# Nanobody variants against an RHS repeat domain-containing protein

Target, an RHS repeat domain-containing protein from Gammaproteobacteria: GQVTAVTYPDGLRSSREYDETGRRTAETSRSGETTRYSYDDPASELPTGIQDATGSTKQMAWSRYGQLLAFTDCSGYTTRYEYDRYGQQ

Starting nanobody, numbered sequentially along the chain: QVQLVESGGGLVQAGGSLRLSCTASGYIEEIHIEAWYRQAPGKERELVAAIIPDDLLVYADSVKGRFTISRDNTKNTVSLQMDSLKPEDTAVYYCNAVELPNSSRPLQPFWGQGTQVTVSS

Co-folded model of the target and the binder:
Amino acid sequence: GQVTAVTYPDGLRSSREYDETGRRTAETSRSGETTRYSYDDPASELPTGIQDATGSTKQMAWSRYGQLLAFTDCSGYTTRYEYDRYGQQ
Amino acid sequence: QVQLVESGGGLVQAGGSLRLSCTASGYIEEIHIEAWYRQAPGKERELVAAIIPDDLLVYADSVKGRFTISRDNTKNTVSLQMDSLKPEDTAVYYCNAVELPNSSRPLQPFWGQGTQVTVSS
């Protein structure tokens, strides 16, 4: 994995980590808080998991056209999304 | 309720540039995803670019290096800068926002009405 970093005028830093295909796997803010991204589909750059700085995890399922189909919060509750087809009828 | 209004579409020559803007009226209280989709005649609506929390930018392979998605939080505006346009970029472009709640409930995404982008050779 690759890491990039930015140092601000006050001496604080932010950084990002990437997997071998260039997808972002982590981002650390100037305050030291890290968000992590995971990817279940090797052909997709859409994350299927997010973990925030508290360790709380969320999950996402995507259609083949990149539409969010389901979101599961850190308590395990799942929201499903209905898509209307504008201009198709 | 959130209303999304797109602007910036039009007719442009191949190799040219356009900047699409999407302004939200109202307030999205949940953590959310903001995105641009496009739909060409006879094709499914497909993702072009998205901003995923916290500020992760994702692009369709066909637009990488040519399109840039950005957000101006002071104006509630999400923009899509489209450079090096090709005829295959011709489509109706739709602004989209999706709430990510802390509890289970059925939701519908917010959509704009769409703006036509036509790229001539």
């Amino acid at each position: 994995g690759q890491v990039t970093a930015v140092t601000y005028p006050d001496g604080l830093r932010s950084s990002r980590e990437y997997d071998e295909t260039g997808r972002r796997t982590a981002e650390t803010s100037r305050s030291g808080e890290t968000t992590r991204y995971s990817y279940d589909d090797p052909a997709s750059e859409l994350p299927t998991g997010i973990q925030d700085a508290t360790g709380s995890t969320k999950q996402m399922a995507w259609s083949r056209y990149g539409q969010l189909l389901a979101f599961t919060d850190c308590s395990g509750y799942t929201t499903r999304y209905e898509y209307d087809r504008y201009g198709q009828q | 309720q959130v209303q999304l209004v797109e602007s910036g579409g039009g007719l442009v020559q191949a190799g040219g540039s356009l900047r699409l803007s999407c302004t939200a009226s109202g307030y999205i209280e949940e953590i959310h995803i903001e995105a641009w989709y496009r739909q060409a005649p006879g094709k499914e609506r497909e993702l072009v670019a998205a901003i995923i929390p916290d500020d992760l930018l994702v692009y369709a392979d066909s637009v990488k290096g040519r399109f840039t998605i950005s957000r101006d939080n002071t104006k509630n505006t999400v923009s899509l800068q489209m450079d090096s346009l090709k005829p295959e970029d011709t489509a109706v472009y739709y602004c989209n926002a999706v709430e990510l709640p802390n509890s289970s409930r059925p939701l519908q995404p917010f959509w704009g009405q769409g703006t036509q982008v036509t790229v001539s050779s």

All structures and effects described here are a structural model's predictions, plausible but untested by experiment.

## Variant 1

The binder edits P53A in CDR2 and P109D in CDR3 are predicted to weaken binding. P53 makes a backbone hydrogen bond to target Y37, which A53 only grazes. D109 trades proline's packing against target Y83 for a hydrogen bond to target Q89. The binder shifts, and its V98 leaves target Y81. The starting design remains the parent sequence.

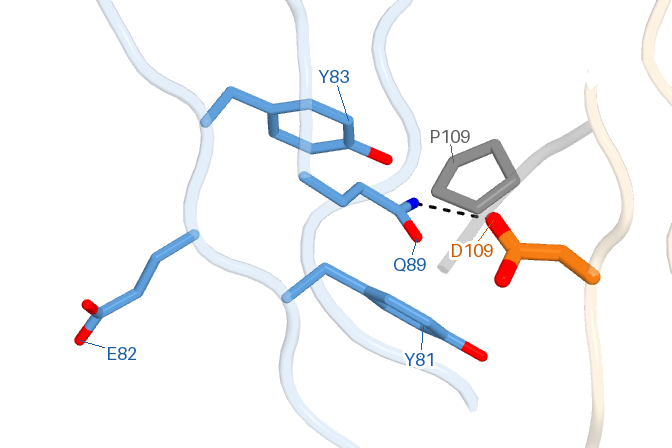
P109D near target Y83 and Q89, with the old side chain gray, the new one orange and target residues blue. Dashes in these pictures mark polar contacts in a single prediction; a bond that most other predictions lack is treated as absent in the text.

## Variant 2

With V58N in CDR2 and N102H in CDR3, the binder ranks far worse. V58 rests against target E45 and L46, while N102 only brushes target D73. The variant cannot be placed reliably, perhaps because polar asparagine is a poor partner for leucine.

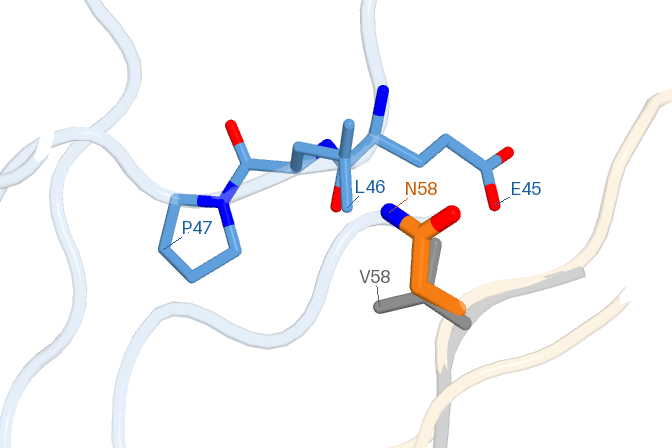
V58N overlaid on the parent pose, beside target E45, L46 and P47.

## Variant 3

R105Y and L107N, both in CDR3, leave predicted binding about unchanged and are not kept. Position 105 goes from marginal contact to nothing persistent. N107 gives up leucine's packing against target T79 and Y81 but hydrogen-bonds to the target E82 backbone. As the binder moves, its H32 reaches target Y81, possibly compensating.

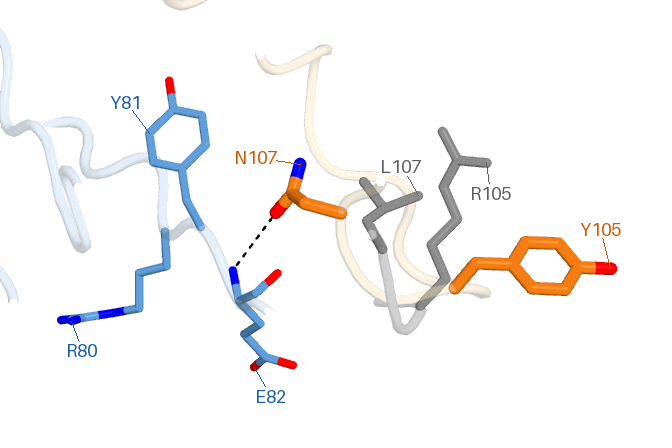
L107N and R105Y in the new pose, with target R80, Y81 and E82.

## Variant 4

The CDR3 pair V98E and L100Q is computed to be strongly unfavorable. V98 lies against target Y81 and L100 against target F71. No dependable complex emerges, plausibly because charged and polar groups cover these rings poorly.

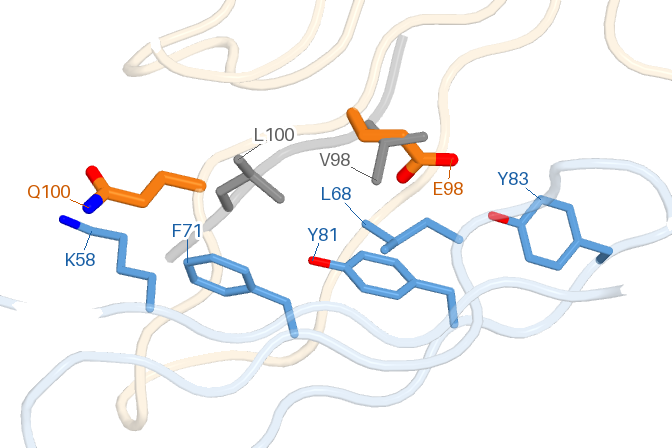
V98E and L100Q overlaid on the parent pose, near target F71 and Y81.

## Variant 5

S103Y and S104G in CDR3 are predicted to weaken binding greatly. S103's backbone hydrogen bond to target T79 and S104's contact with target Y77 both vanish without replacement. Binder E99 also loses its backbone bond to target Y81, suggesting a wider disturbance of the loop.

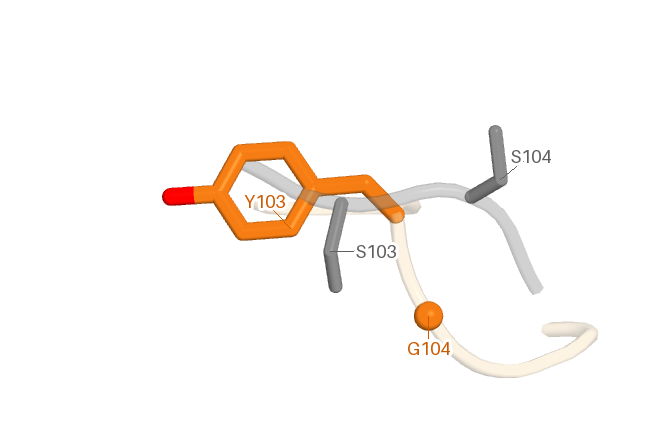
S103Y and S104G in the new pose, with no target residue close enough to draw.

## Variant 6

A binder carrying I52W and D54Y in CDR2 ranks worse. W52 keeps isoleucine's contacts with target P47 and W62 and adds target M60. Y54 exchanges hydrogen bonds to target T35 and Y37 for one to target R24. The added bulk may displace the binder, whose L56 and V58 lose target P47 and E45, respectively.

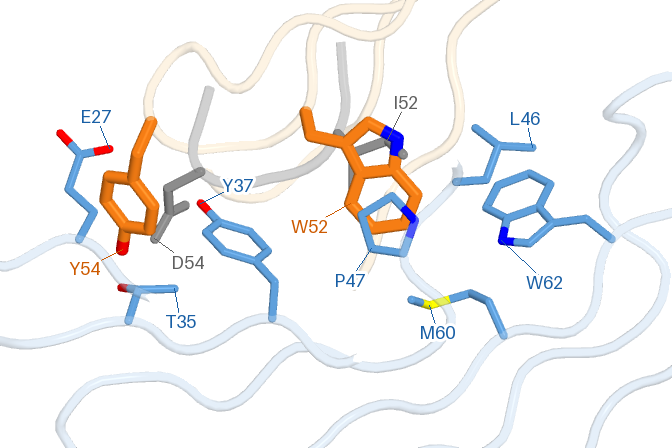
I52W and D54Y among target T35, Y37, P47, M60 and W62.

## Variant 7

I33L in CDR1 with S103F in CDR3 is predicted to bind far worse. In the parent sequence, I33 touches target W62 and the S103 backbone bonds to target T79. The variant has no well-defined placement, so its contacts cannot show which edit matters.

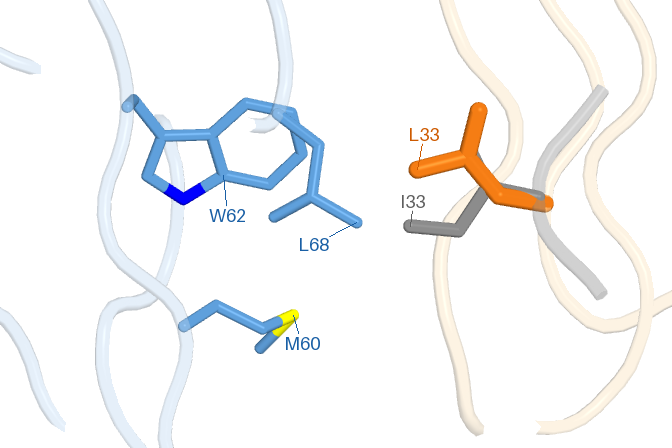
I33L overlaid on the parent pose, near target M60, W62 and L68.

## Variant 8

L100V and S104G together are computed to be unfavorable. The shorter V100 meets target Y81 in place of F71, and G104 again lacks serine's contact with target Y77. The binder repositions, and framework L47 loses its backbone bond to target Y65.

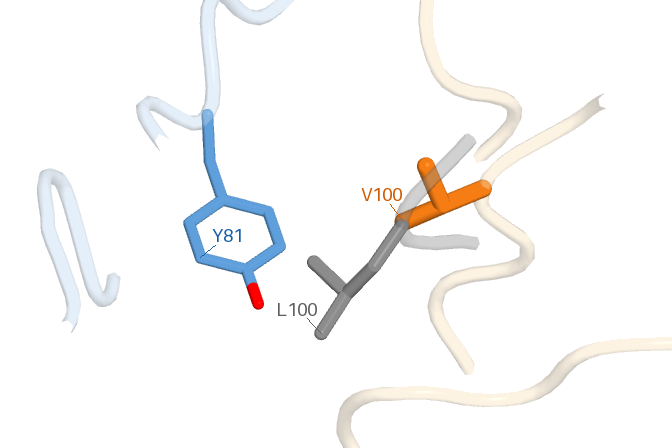
L100V in the new pose, beside target Y81.

## Variant 9

Combining Y59Q in CDR2 with L100F ranks far worse. Y59 hardly reaches target E45, whereas L100 sits against target F71. Phenylalanine preserves hydrophobicity, yet no reliable pose results, and the contacts do not explain why.

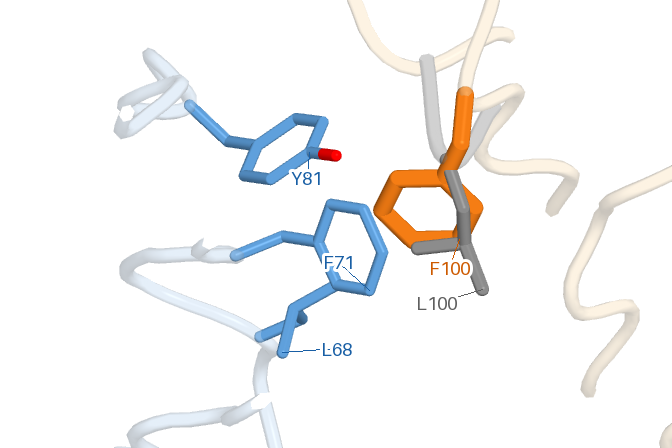
L100F overlaid on the parent pose, near target L68, F71 and Y81.

## Variant 10

L56F in CDR2 and E99T in CDR3 are predicted to weaken binding sharply. L56 nestles among target R24, Y37 and P47, and the E99 backbone bonds to target Y81. The variant's placement is uncertain; a rigid ring may fit poorly at 56, or β-branched threonine may alter the CDR3 backbone.

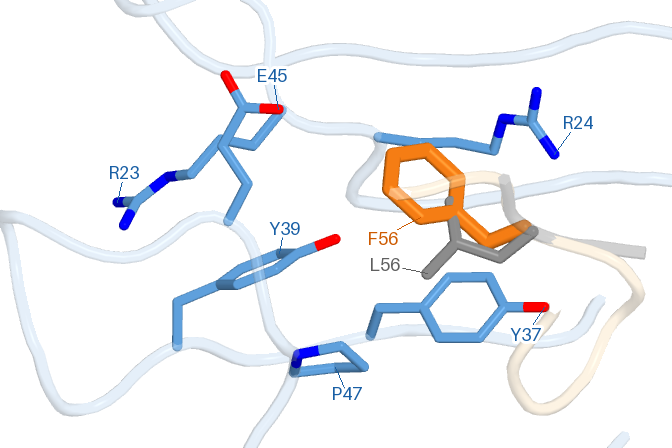
L56F overlaid on the parent pose, among target R24, Y37 and P47.

## Variant 11

P53G and P109M are predicted to strengthen binding. G53, like A53 earlier, only skims target Y37, while M109 moves from proline's partner, target Y83, to target L68. The binder resettles: framework Q39 bonds to the target Y86 backbone, and binder D61 no longer sits near the like-charged target E45. Methionine may suit this nonpolar surface better than aspartate, though glycine's flexibility could also contribute. This variant becomes the parent sequence.

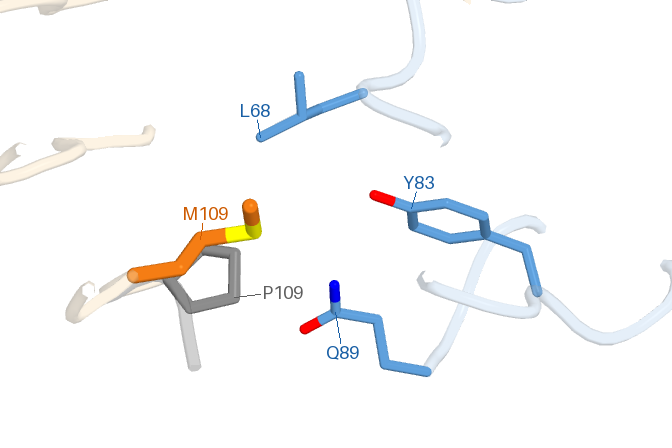
P109M in the new pose, with target L68, Y83 and Q89.

## Variant 12

With I52G and L100I, the binder is predicted to bind far worse. In the new parent sequence, I52 contacts target P47, and L100 contacts target K58 and F71. Glycine removes a packing side chain and isoleucine moves a branch; either could explain why no trustworthy pose is found.

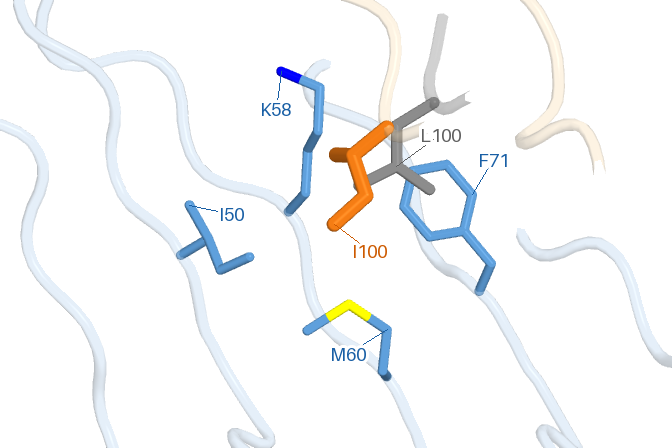
L100I near target I50, K58, M60 and F71.

## Variant 13

The CDR2 edits L56D and V58Y rank far worse. L56 leans on target R24 and Y37, and V58 on target E45 and L46. The complex becomes poorly defined. Aspartate may be too polar despite the nearby arginine, or tyrosine too large.

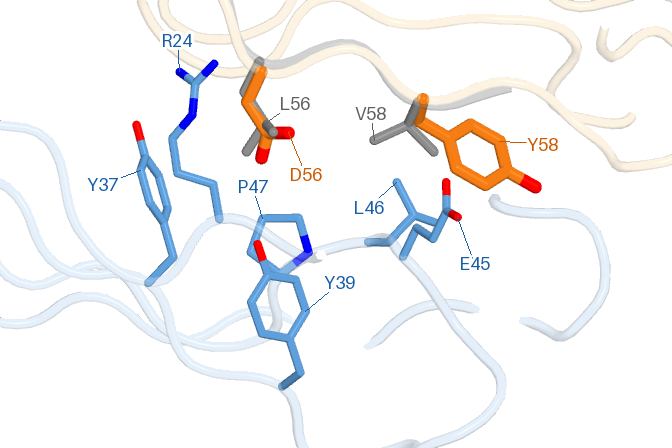
L56D and V58Y overlaid on the parent pose, near target R24, Y37, E45 and L46.

## Variant 14

I52D with L56Y is computed to be roughly neutral and is not carried forward. D52 swaps contact with target P47 for a salt bridge to target R24. Y56 leaves target Y37, lies against target R16 and R24, and bonds to the latter's backbone. Binder D55 loses its salt bridges to both arginines, so gains and losses may cancel.

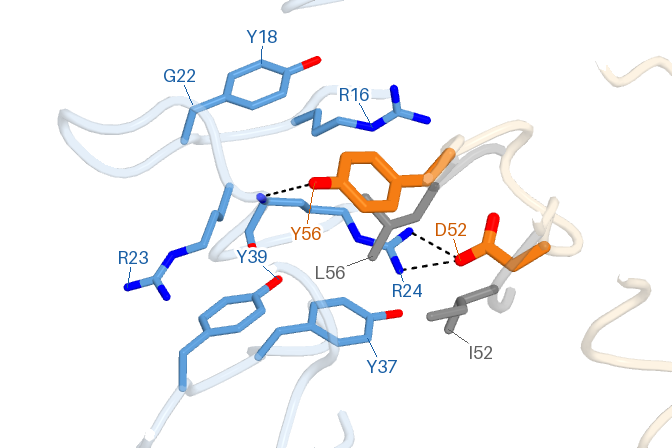
L56Y and I52D near target R16, R24 and Y37.

## Variant 15

L56M and L107F are predicted to weaken binding. M56 retains leucine's partners, target R24 and Y37. F107 moves from target F71 to L68 and Y81, and binder L100 loses target K58, so the larger ring may unsettle CDR3.

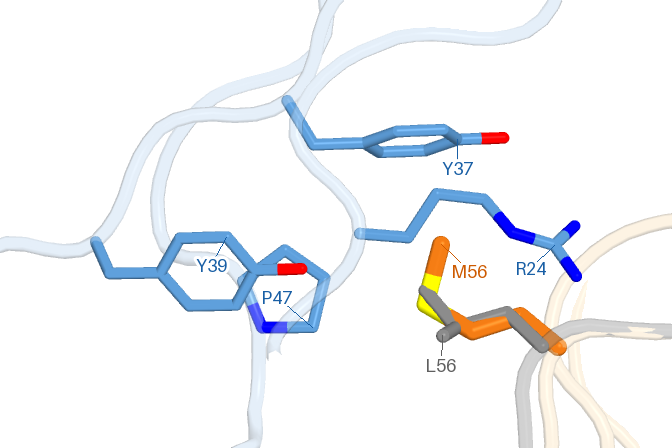
L56M beside target R24, Y37 and P47.

## Variant 16

Pairing L56F with V58A is computed to be strongly unfavorable. F56 keeps target R24 but loses target Y37, and A58 appears too short to hold target E45 and L46. A new salt bridge between binder D54 and target R16 seems insufficient to compensate.

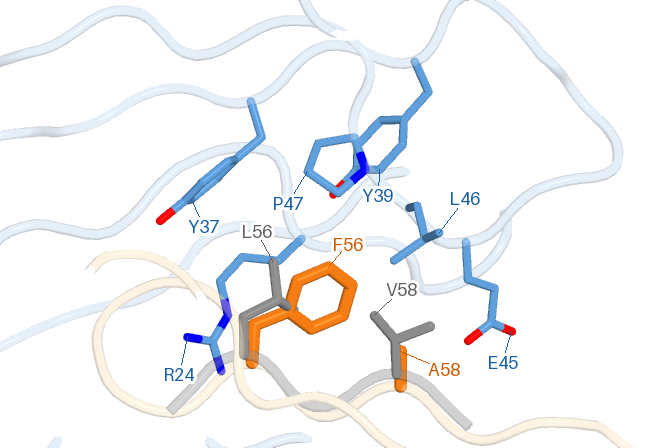
L56F and V58A near target R24, Y37, E45 and L46.

## Variant 17

With L100Y and L107A, the binder is predicted to bind better. Y100 keeps target K58 but releases target F71. A107 still touches that ring and adds backbone hydrogen bonds to target T79 and Y81, while binder H32 gains target K58 and F71. Alanine may let the loop approach the target strand more closely, though neither edit is tested alone. Both enter the parent sequence.

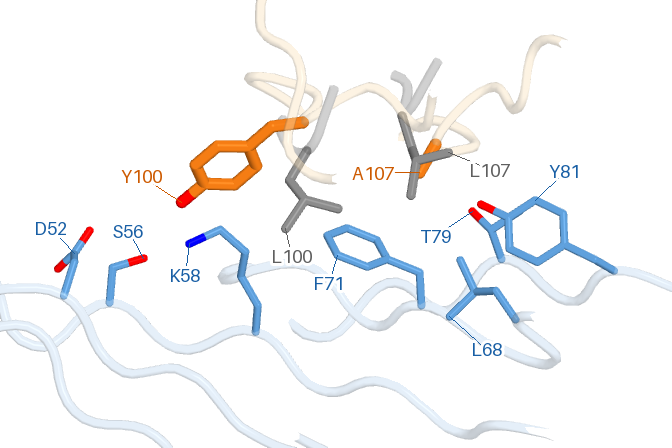
L107A and L100Y among target K58, F71, T79 and Y81.

## Variant 18

E30N in CDR1 and D54E in CDR2 rank about level with the parent sequence, which is retained. Neither residue at position 30 holds a lasting target contact. E54 escapes aspartate's proximity to the like-charged target E27 but finds no partner, consistent with the small effect.

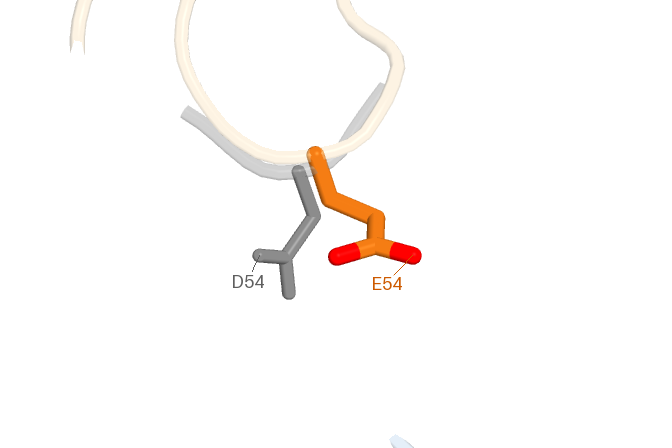
D54E, with no target residue close enough to draw.

## Final design and interface preferences

The best design is variant 17, carrying P53G, L100Y, L107A and P109M. It ranks far better than the start and has a confidently predicted interface.

Final sequence: QVQLVESGGGLVQAGGSLRLSCTASGYIEEIHIEAWYRQAPGKERELVAAIIGDDLLVYADSVKGRFTISRDNTKNTVSLQMDSLKPEDTAVYYCNAVEYPNSSRPAQMFWGQGTQVTVSS

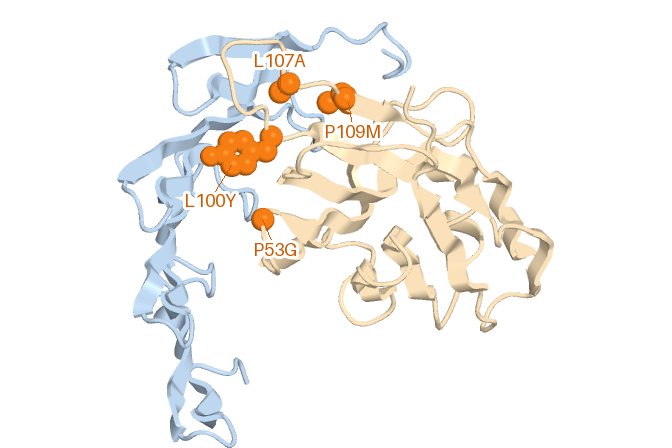
The final complex, with the target pale blue, the binder pale orange and the changed side chains as orange spheres.

In CDR2, the predictions favor aliphatic side chains: binder I52 against target P47 and W62, L56 against target R24, Y37 and P47, and V58 against target E45 and L46. Acidic binder D55 pairs with target R16 and R24. The D52/Y56 combination is tolerated without gain.

On the target surface formed by K58, L68, F71 and Y81, they favor nonpolar cover from binder V98 and M109, rings at H32 and Y100, and a small A107 whose backbone bonds to the target strand. Binder I33 covers target W62 and L68. The framework also carries the interface: binder Y37, Q39, R45 and L47 hydrogen-bond to target loops around G66 and Y86, and binder K64 pairs with target E45.

Because all edits come in pairs, the cautions are provisional. The predictions disfavor variants that replace binder V58, put phenylalanine at 56, aromatics at 103 or glycine at 104, or make both 98 and 100 polar. New salt bridges and hydrogen bonds bring no reliable predicted gain when existing packing is lost.